# Binding a hydrophobic patch and its aspartate on a transposase zinc-finger protein

An aspartate stands out in this site, a negative charge at the edge of a patch of leucine, isoleucine, valine and phenylalanine. The target is a transposase IS204/IS1001/IS1096/IS1165 zinc-finger domain-containing protein from Eubacteriales, possibly just one domain of it, and the binder is a helical minibinder of 94 residues. All structures and outcomes here were computed, with changes in binding judged from each variant's predicted interface and never measured.

Target sequence: MKFIKQLDPNLDYISHEIKDGKCYITVTSNRKEVTCPFCGWPSSRIHSTYNRTFQDLPIQGNKVFIIIRNRKFFCDNSDCNHTTFAERFDFISY

Starting binder: SERELRRLFRSISRKFAREGARLARRAAEEKSAEEGLFFFYVPARKLAREEGRRIRRSGLSRKAKRRALEEMLREYAKNFAGPDSEKELLRFVQ

Structure prediction before any mutation:
């Protein structure tokens, strides 16, 4: 199911569950390389992964929750004051 | 300017009402409630994202941008989320 890409092309749909007035949508990142938000340098070295849940805008009386296996990366720029950063997505920002 | 803000409010109201009517017509063609829910979620959320971006990129003051985001979320509740959702939605601006 590719509908999530219309909201963010960097996310792939995994699954969803609708239960008790709640909609849980599970997604994963499809990017191999990201940009450090602090210095702008590219990175592909994964530091860690973790599950993160965001409450998004509801639809037709259902609360919507986005579940993502989020990733942190090492920043490869030795001049950057930040060692790691969390991957960001346009869809989650509004 | 207050004139610019009022023009923006009318633009948001027209766009959200038009999309809501379009989706209601398409909903008569859907055979599954679960498929219909995602059918509504994607375009509604995309419109909310687009309008949120437009508000953030505007030359409005920080206070006026917050008012515009609140109005957009009221229109979202009215046309897509369900009228009882307005109070919960306004917490997203906080």
């Amino acid at each position: 199911m590719k509908f999530i890409k219309q909201l963010d092309p960097n996310l792939d749909y995994i699954s969803h569950e609708i239960k008790d007035g709640k909609c849980y949508i599970t997604v994963t990142s499809n990017r191999k390389e990201v940009t450090c938000p602090f210095c702008g340098w590219p990175s592909s070295r994964i530091h860690s992964t973790y599950n993160r849940t965001f409450q998004d805008l509801p639809i037709q009386g259902n609360k919507v929750f986005i579940i993502i296996r989020n990733r942190k990366f090492f920043c490869d720029n030795s001049d950057c004051n930040h060692t790691t950063f969390a991957e960001r997505f346009d869809f989650i920002s509004y | 300017s207050e004139r610019e803000l009022r023009r923006l409010f009318r633009s948001i109201s027209r766009k959200f009402a038009r999309e809501g009517a379009r989706l209601a017509r398409r909903a008569a063609e859907e055979k599954s409630a679960e498929e219909g829910l995602f059918f509504f979620y994607v375009p509604a959320r995309k419109l909310a994202r687009e309008e949120g971006r437009r508000i953030r990129r505007s030359g409005l003051s920080r206070k006026a941008k917050r008012r515009a985001l609140e109005e957009m979320l009221r229109e979202y509740a009215k046309n897509f989320a369900g009228p009882d959702s307005e109070k919960e939605l306004l917490r997203f601006v906080q």

In the starting model, binder helix 2 lay across the patch, with Y41 and R45 meeting the aspartate, target D56. Helices 3 and 4 gathered around the target loop running from D56 to G61. Each variant was made from the best design so far, called the parent sequence, and compared with it.

## Helix 2 and the binder's contacts with the target loop

K46R ranked about level with the parent sequence and was not kept. The lysine had only grazed target Q6 and L7, whereas the arginine hydrogen-bonded to Q6, and binder E88 picked up packing against target K63. A polar bond at the rim may earn little because water can satisfy the same groups.

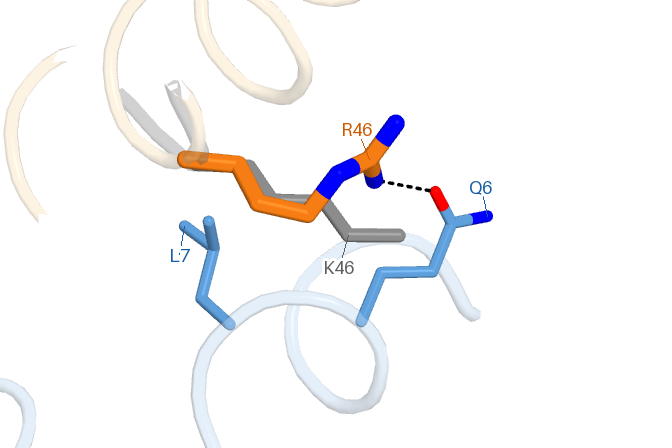
K46R beside target Q6 and L7, with the old side chain gray, the new one orange and target residues blue. Throughout, dashed lines are the polar contacts of just the one model drawn; the text counts only contacts that most of the models share.

Y41R+R45N+F80Y brought a large predicted loss, and the model could not place the binder with confidence. Y41 had packed against target L7, I25, I59 and V64 while hydrogen-bonding to D56. R45 had formed a salt bridge with that aspartate and bonded to the backbone of target F91, and F80 had shared a backbone hydrogen bond with target Q60. Arginine probably suited the greasy pocket poorly, and asparagine lacks the reach and charge for the salt bridge, but the three effects could not be separated.

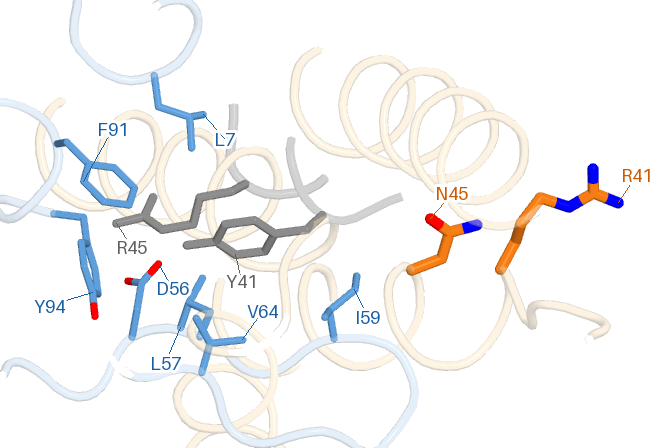
Y41R and R45N, laid onto the earlier design's pose, with target L7, D56, L57, I59, V64, F91 and Y94.

L73I ranked lower. The leucine in helix 3 had rested on target L57, and the isoleucine made no lasting contact. Binder R45 and L89 also came away from L57, and R49 lost its bond to the backbone of target L7. Since the two side chains are equally large, branching nearer the backbone seems to have disturbed the local fit.

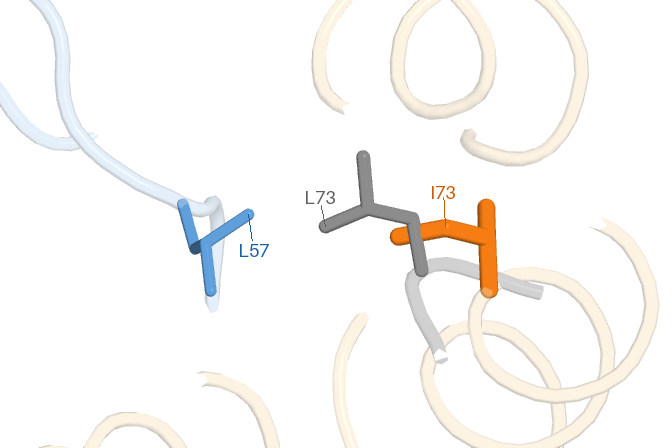
L73I and target L57.

With L37Y+R45I, the predicted loss was large and no reliable pose remained. L37 had fitted against target I18, I59 and Q60, where tyrosine may have been too bulky. Isoleucine at 45 could offer target D56 neither a charge nor a side-chain hydrogen bond. Either mutation, or both, could have been responsible.

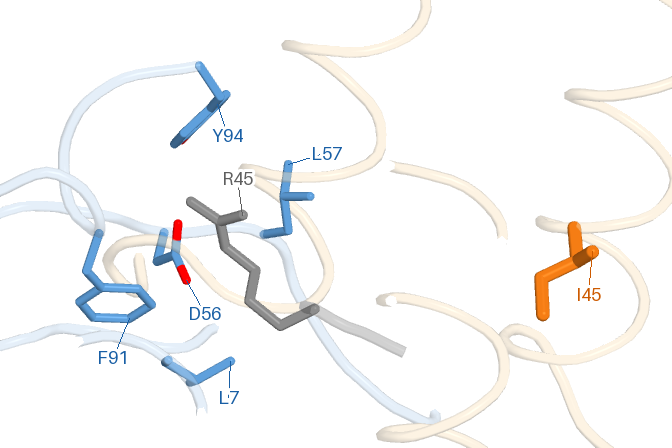
R45I, laid onto the earlier design's pose, with target L7, D56, L57, F91 and Y94.

F80A ranked below the parent sequence and left the binder's placement uncertain. F80 had held target Q60 through its backbone, which alanine could do in principle, so that contact alone did not explain the result. The large side chain may have helped hold the end of helix 3 in position.

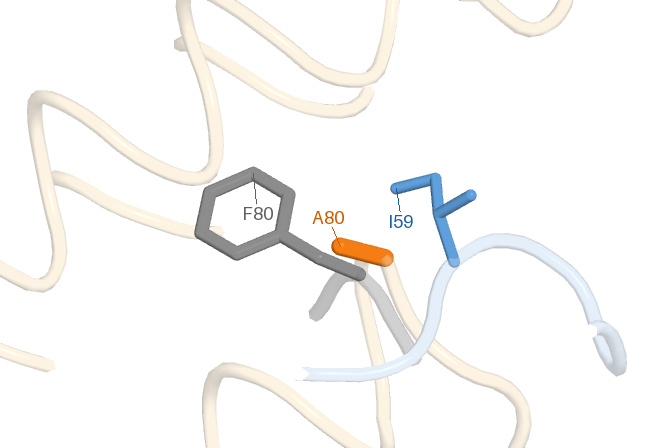
F80A near target I59.

Y76R+E88H ranked far lower, with no dependable model of the complex. Y76 had packed on target L57 and hydrogen-bonded to the backbone of P58. In helix 4, E88 had bonded to target Q55 and paired with the charge of K63. The variant removed both an aromatic ring and an acid, and their shares of the loss were unknown.

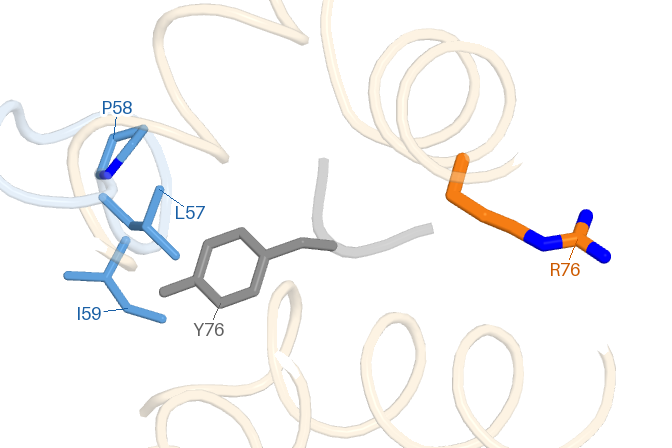
Y76R, laid onto the earlier design's pose, with target L57, P58 and I59.

L89A gave a predicted gain and became the parent sequence. The leucine in helix 4 had touched target L57 and P58, while the alanine touched only P58. Lost packing does not account for a gain, though a smaller side chain may have let the helix settle more comfortably against the loop.

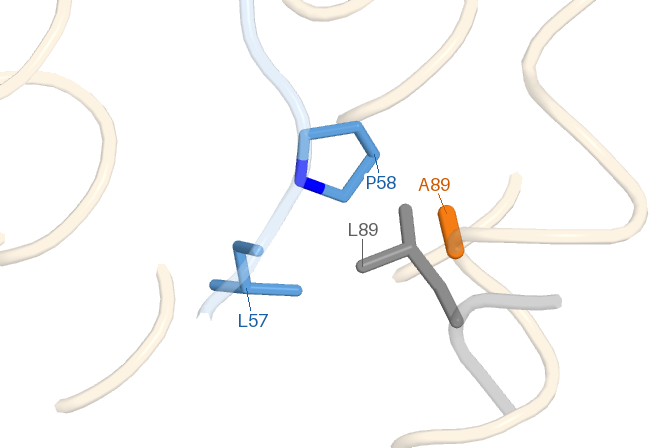
L89A with target L57 and P58.

## Around target D56, I59 and Q60

Y41T+R45V ranked lower, and the binder shifted on the target. T41 lay against target Q60 in place of the tyrosine's contacts with L7, I59 and V64, while V45 packed on target L7, L57 and I59. Neither bonded to target D56. Along helix 2, E35 took over from E34 at target H16, F38 reached target I18, and L37 left target I59. The new packing apparently could not make up for leaving the pocket and the aspartate.

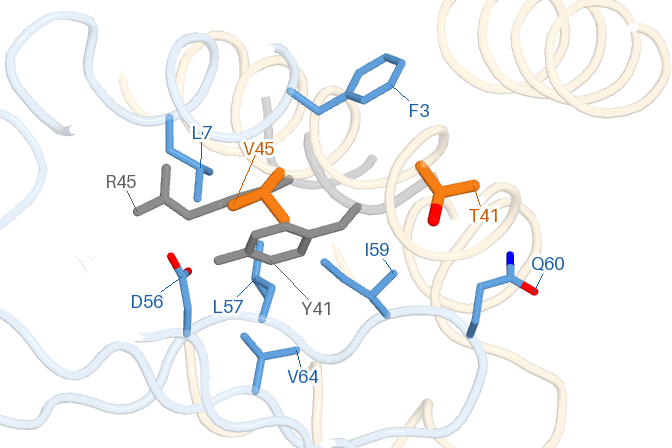
Y41T and R45V with target F3, L7, D56, L57, I59, Q60 and V64.

A large predicted loss followed L37Q+F40K+F80L, for which no convincing pose emerged. L37 and F40 had both covered target I59 and Q60, next to the backbone bond made by F80. Polar and charged replacements plausibly made a poor cover for the isoleucine, although the leucine at 80 could also have contributed.

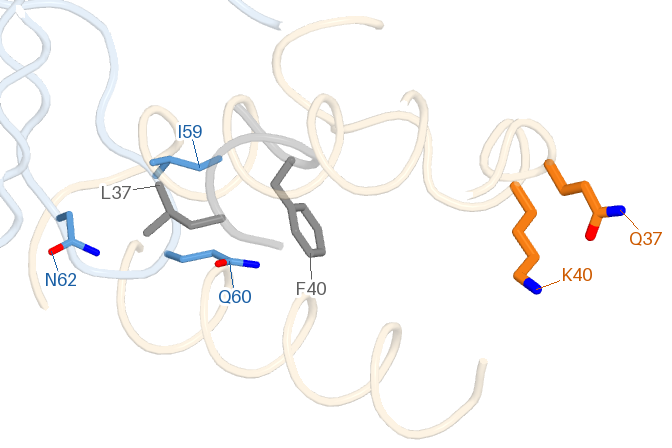
F40K and L37Q, laid onto the earlier design's pose, with target I59, Q60 and N62.

F80M left the ranking essentially unchanged and was not adopted. Methionine preserved the backbone hydrogen bond to target Q60. Taken with F80A, this suggested that the position needed some hydrophobic bulk but could do without a ring.

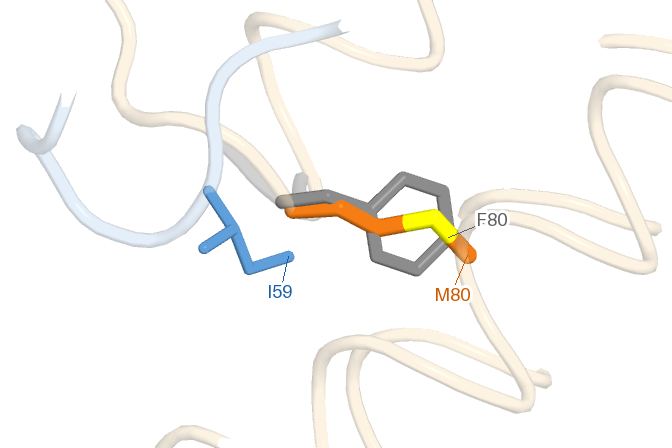
F80M near target I59.

Y41L+A48F+F92W ranked far below the parent sequence, and its binding mode was unresolved. Leucine at 41 lacked the hydroxyl that had bonded to target D56. A48 had only skimmed target L57, and F92 had packed on target Q55, D56 and L57, so enlarging both may have crowded the loop. No single cause was isolated.

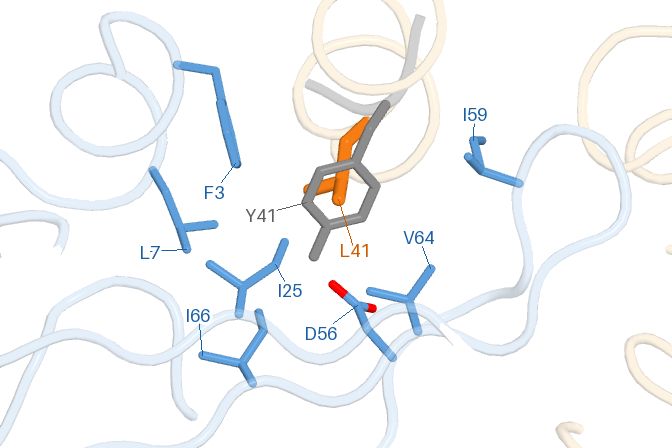
Y41L with target F3, L7, I25, D56, I59, V64 and I66.

A81L produced a large predicted loss, with no trustworthy pose. The alanine had sat against target P58 while its backbone bonded to Q60 and G61. Such bonds require the two chains to come very close, and leucine probably did not fit in the gap.

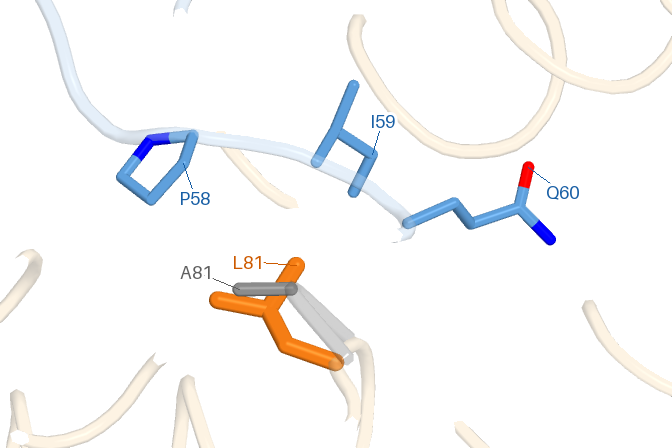
A81L with target P58, I59 and Q60.

Y76V also ranked far lower and could not be placed reliably. The tyrosine had packed on target L57 and P58 and donated a hydrogen bond to the P58 backbone. Valine has neither its reach nor its hydroxyl. Together with the earlier variant containing Y76R, this pointed to a need for the ring, the hydroxyl or both.

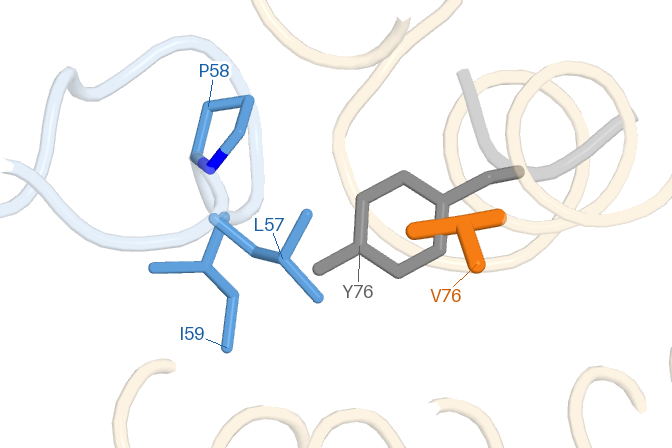
Y76V with target L57, P58 and I59.

## The rim and the target's chain ends

P43Q ranked higher and was carried forward. The proline had made no persistent target contact, whereas glutamine hydrogen-bonded to target Q6. Because a bond to Q6 had not helped K46R, the benefit may have come partly from removing a proline from within helix 2, where it interrupts backbone hydrogen bonding.

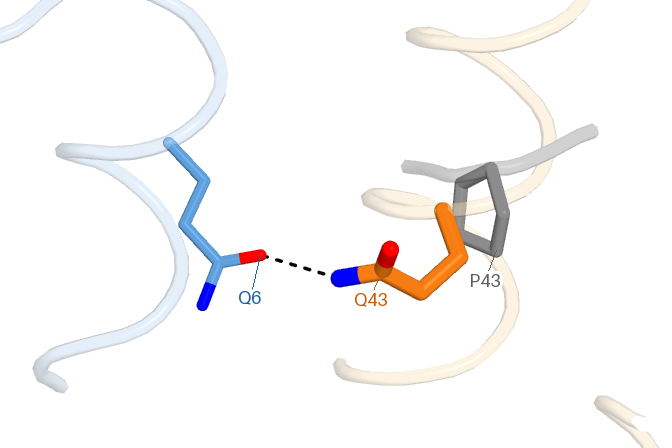
P43Q and target Q6.

G52F+S85K yielded a predicted gain, and both mutations joined the parent sequence. F52 packed on target Y94, where glycine had offered no stable contact. In a binder loop, S85 had just brushed target P58 and G61, but K85 packed along P58, G61 and N62 and bonded to the G61 backbone.

Nearby, binder V42 gained packing on target Q6. R45 bonded to the target F91 backbone while leaving L7 and L57, and R49 switched from the backbone of target L7 to that of D90. Both longer side chains plausibly helped by covering more of the rim, but neither was tested alone.

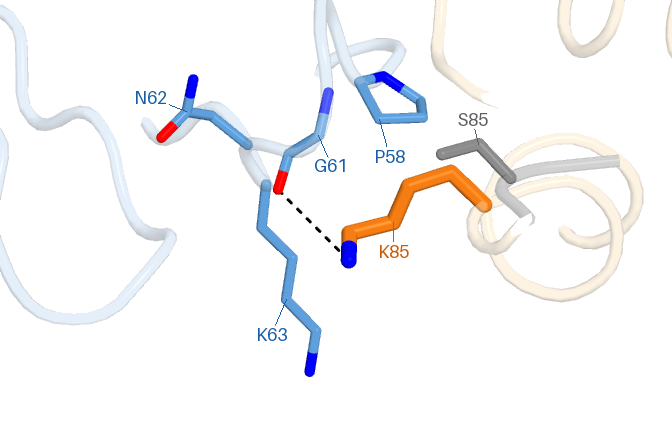
S85K with target P58, G61, N62 and K63.

F9A+F38I+F39W ranked above the parent sequence and was kept. Position 9, in helix 1, had no regular target contact before or after. I38 retained the phenylalanine's packing on target M1, F3, H16 and I25 but lost C23, and W39 packed on target F3, which F39 had scarcely reached. Binder L37, Y41 and R45 gained packing on target I18, I66 and L7 respectively, while R45 lost a hydrogen bond to target Y94. A smaller residue beside a larger one may have seated helix 2 better, though the credit belonged to the set.

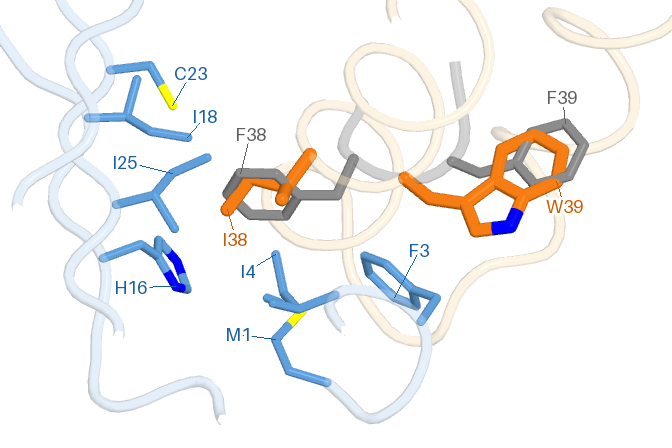
F38I and F39W with target M1, F3, I4, H16, I18, C23 and I25.

## The whole interface

That last variant was the best design, carrying F9A+F38I+F39W+P43Q+G52F+S85K+L89A. It ranked far higher than the starting binder, and its interface was predicted with confidence.

Final binder: SERELRRLARSISRKFAREGARLARRAAEEKSAEEGLIWFYVQARKLAREEFRRIRRSGLSRKAKRRALEEMLREYAKNFAGPDKEKEALRFVQ

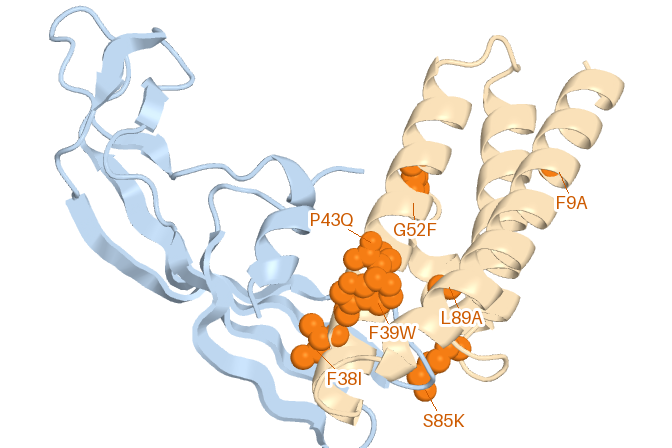
The final complex, with the target pale blue, the binder pale orange and the side chains that differ from the start as orange spheres.

At the center, the predictions favored tyrosine at binder position 41, reaching target I25, I59, V64 and I66 while bonding to D56, and arginine at 45 to pair with that aspartate. Hydrophobic L37 and F40 covered target I59. Every variant that replaced these residues ranked lower, although each carried several mutations.

Single mutations gave firmer evidence along the target loop from L57 to G61. There the predictions favored leucine at binder position 73, tyrosine at 76, phenylalanine or methionine at 80, and alanine at 81 and 89. At the rim they favored glutamine over proline at 43 and, as groups, F52 with K85 and I38 with W39 and A9.

The changes to avoid, as modelled, were stripping target D56 of its partners, putting polar side chains against the hydrophobic patch, shrinking binder positions 76 or 80 to valine or alanine respectively, and adding bulk at 81, where the two backbones meet.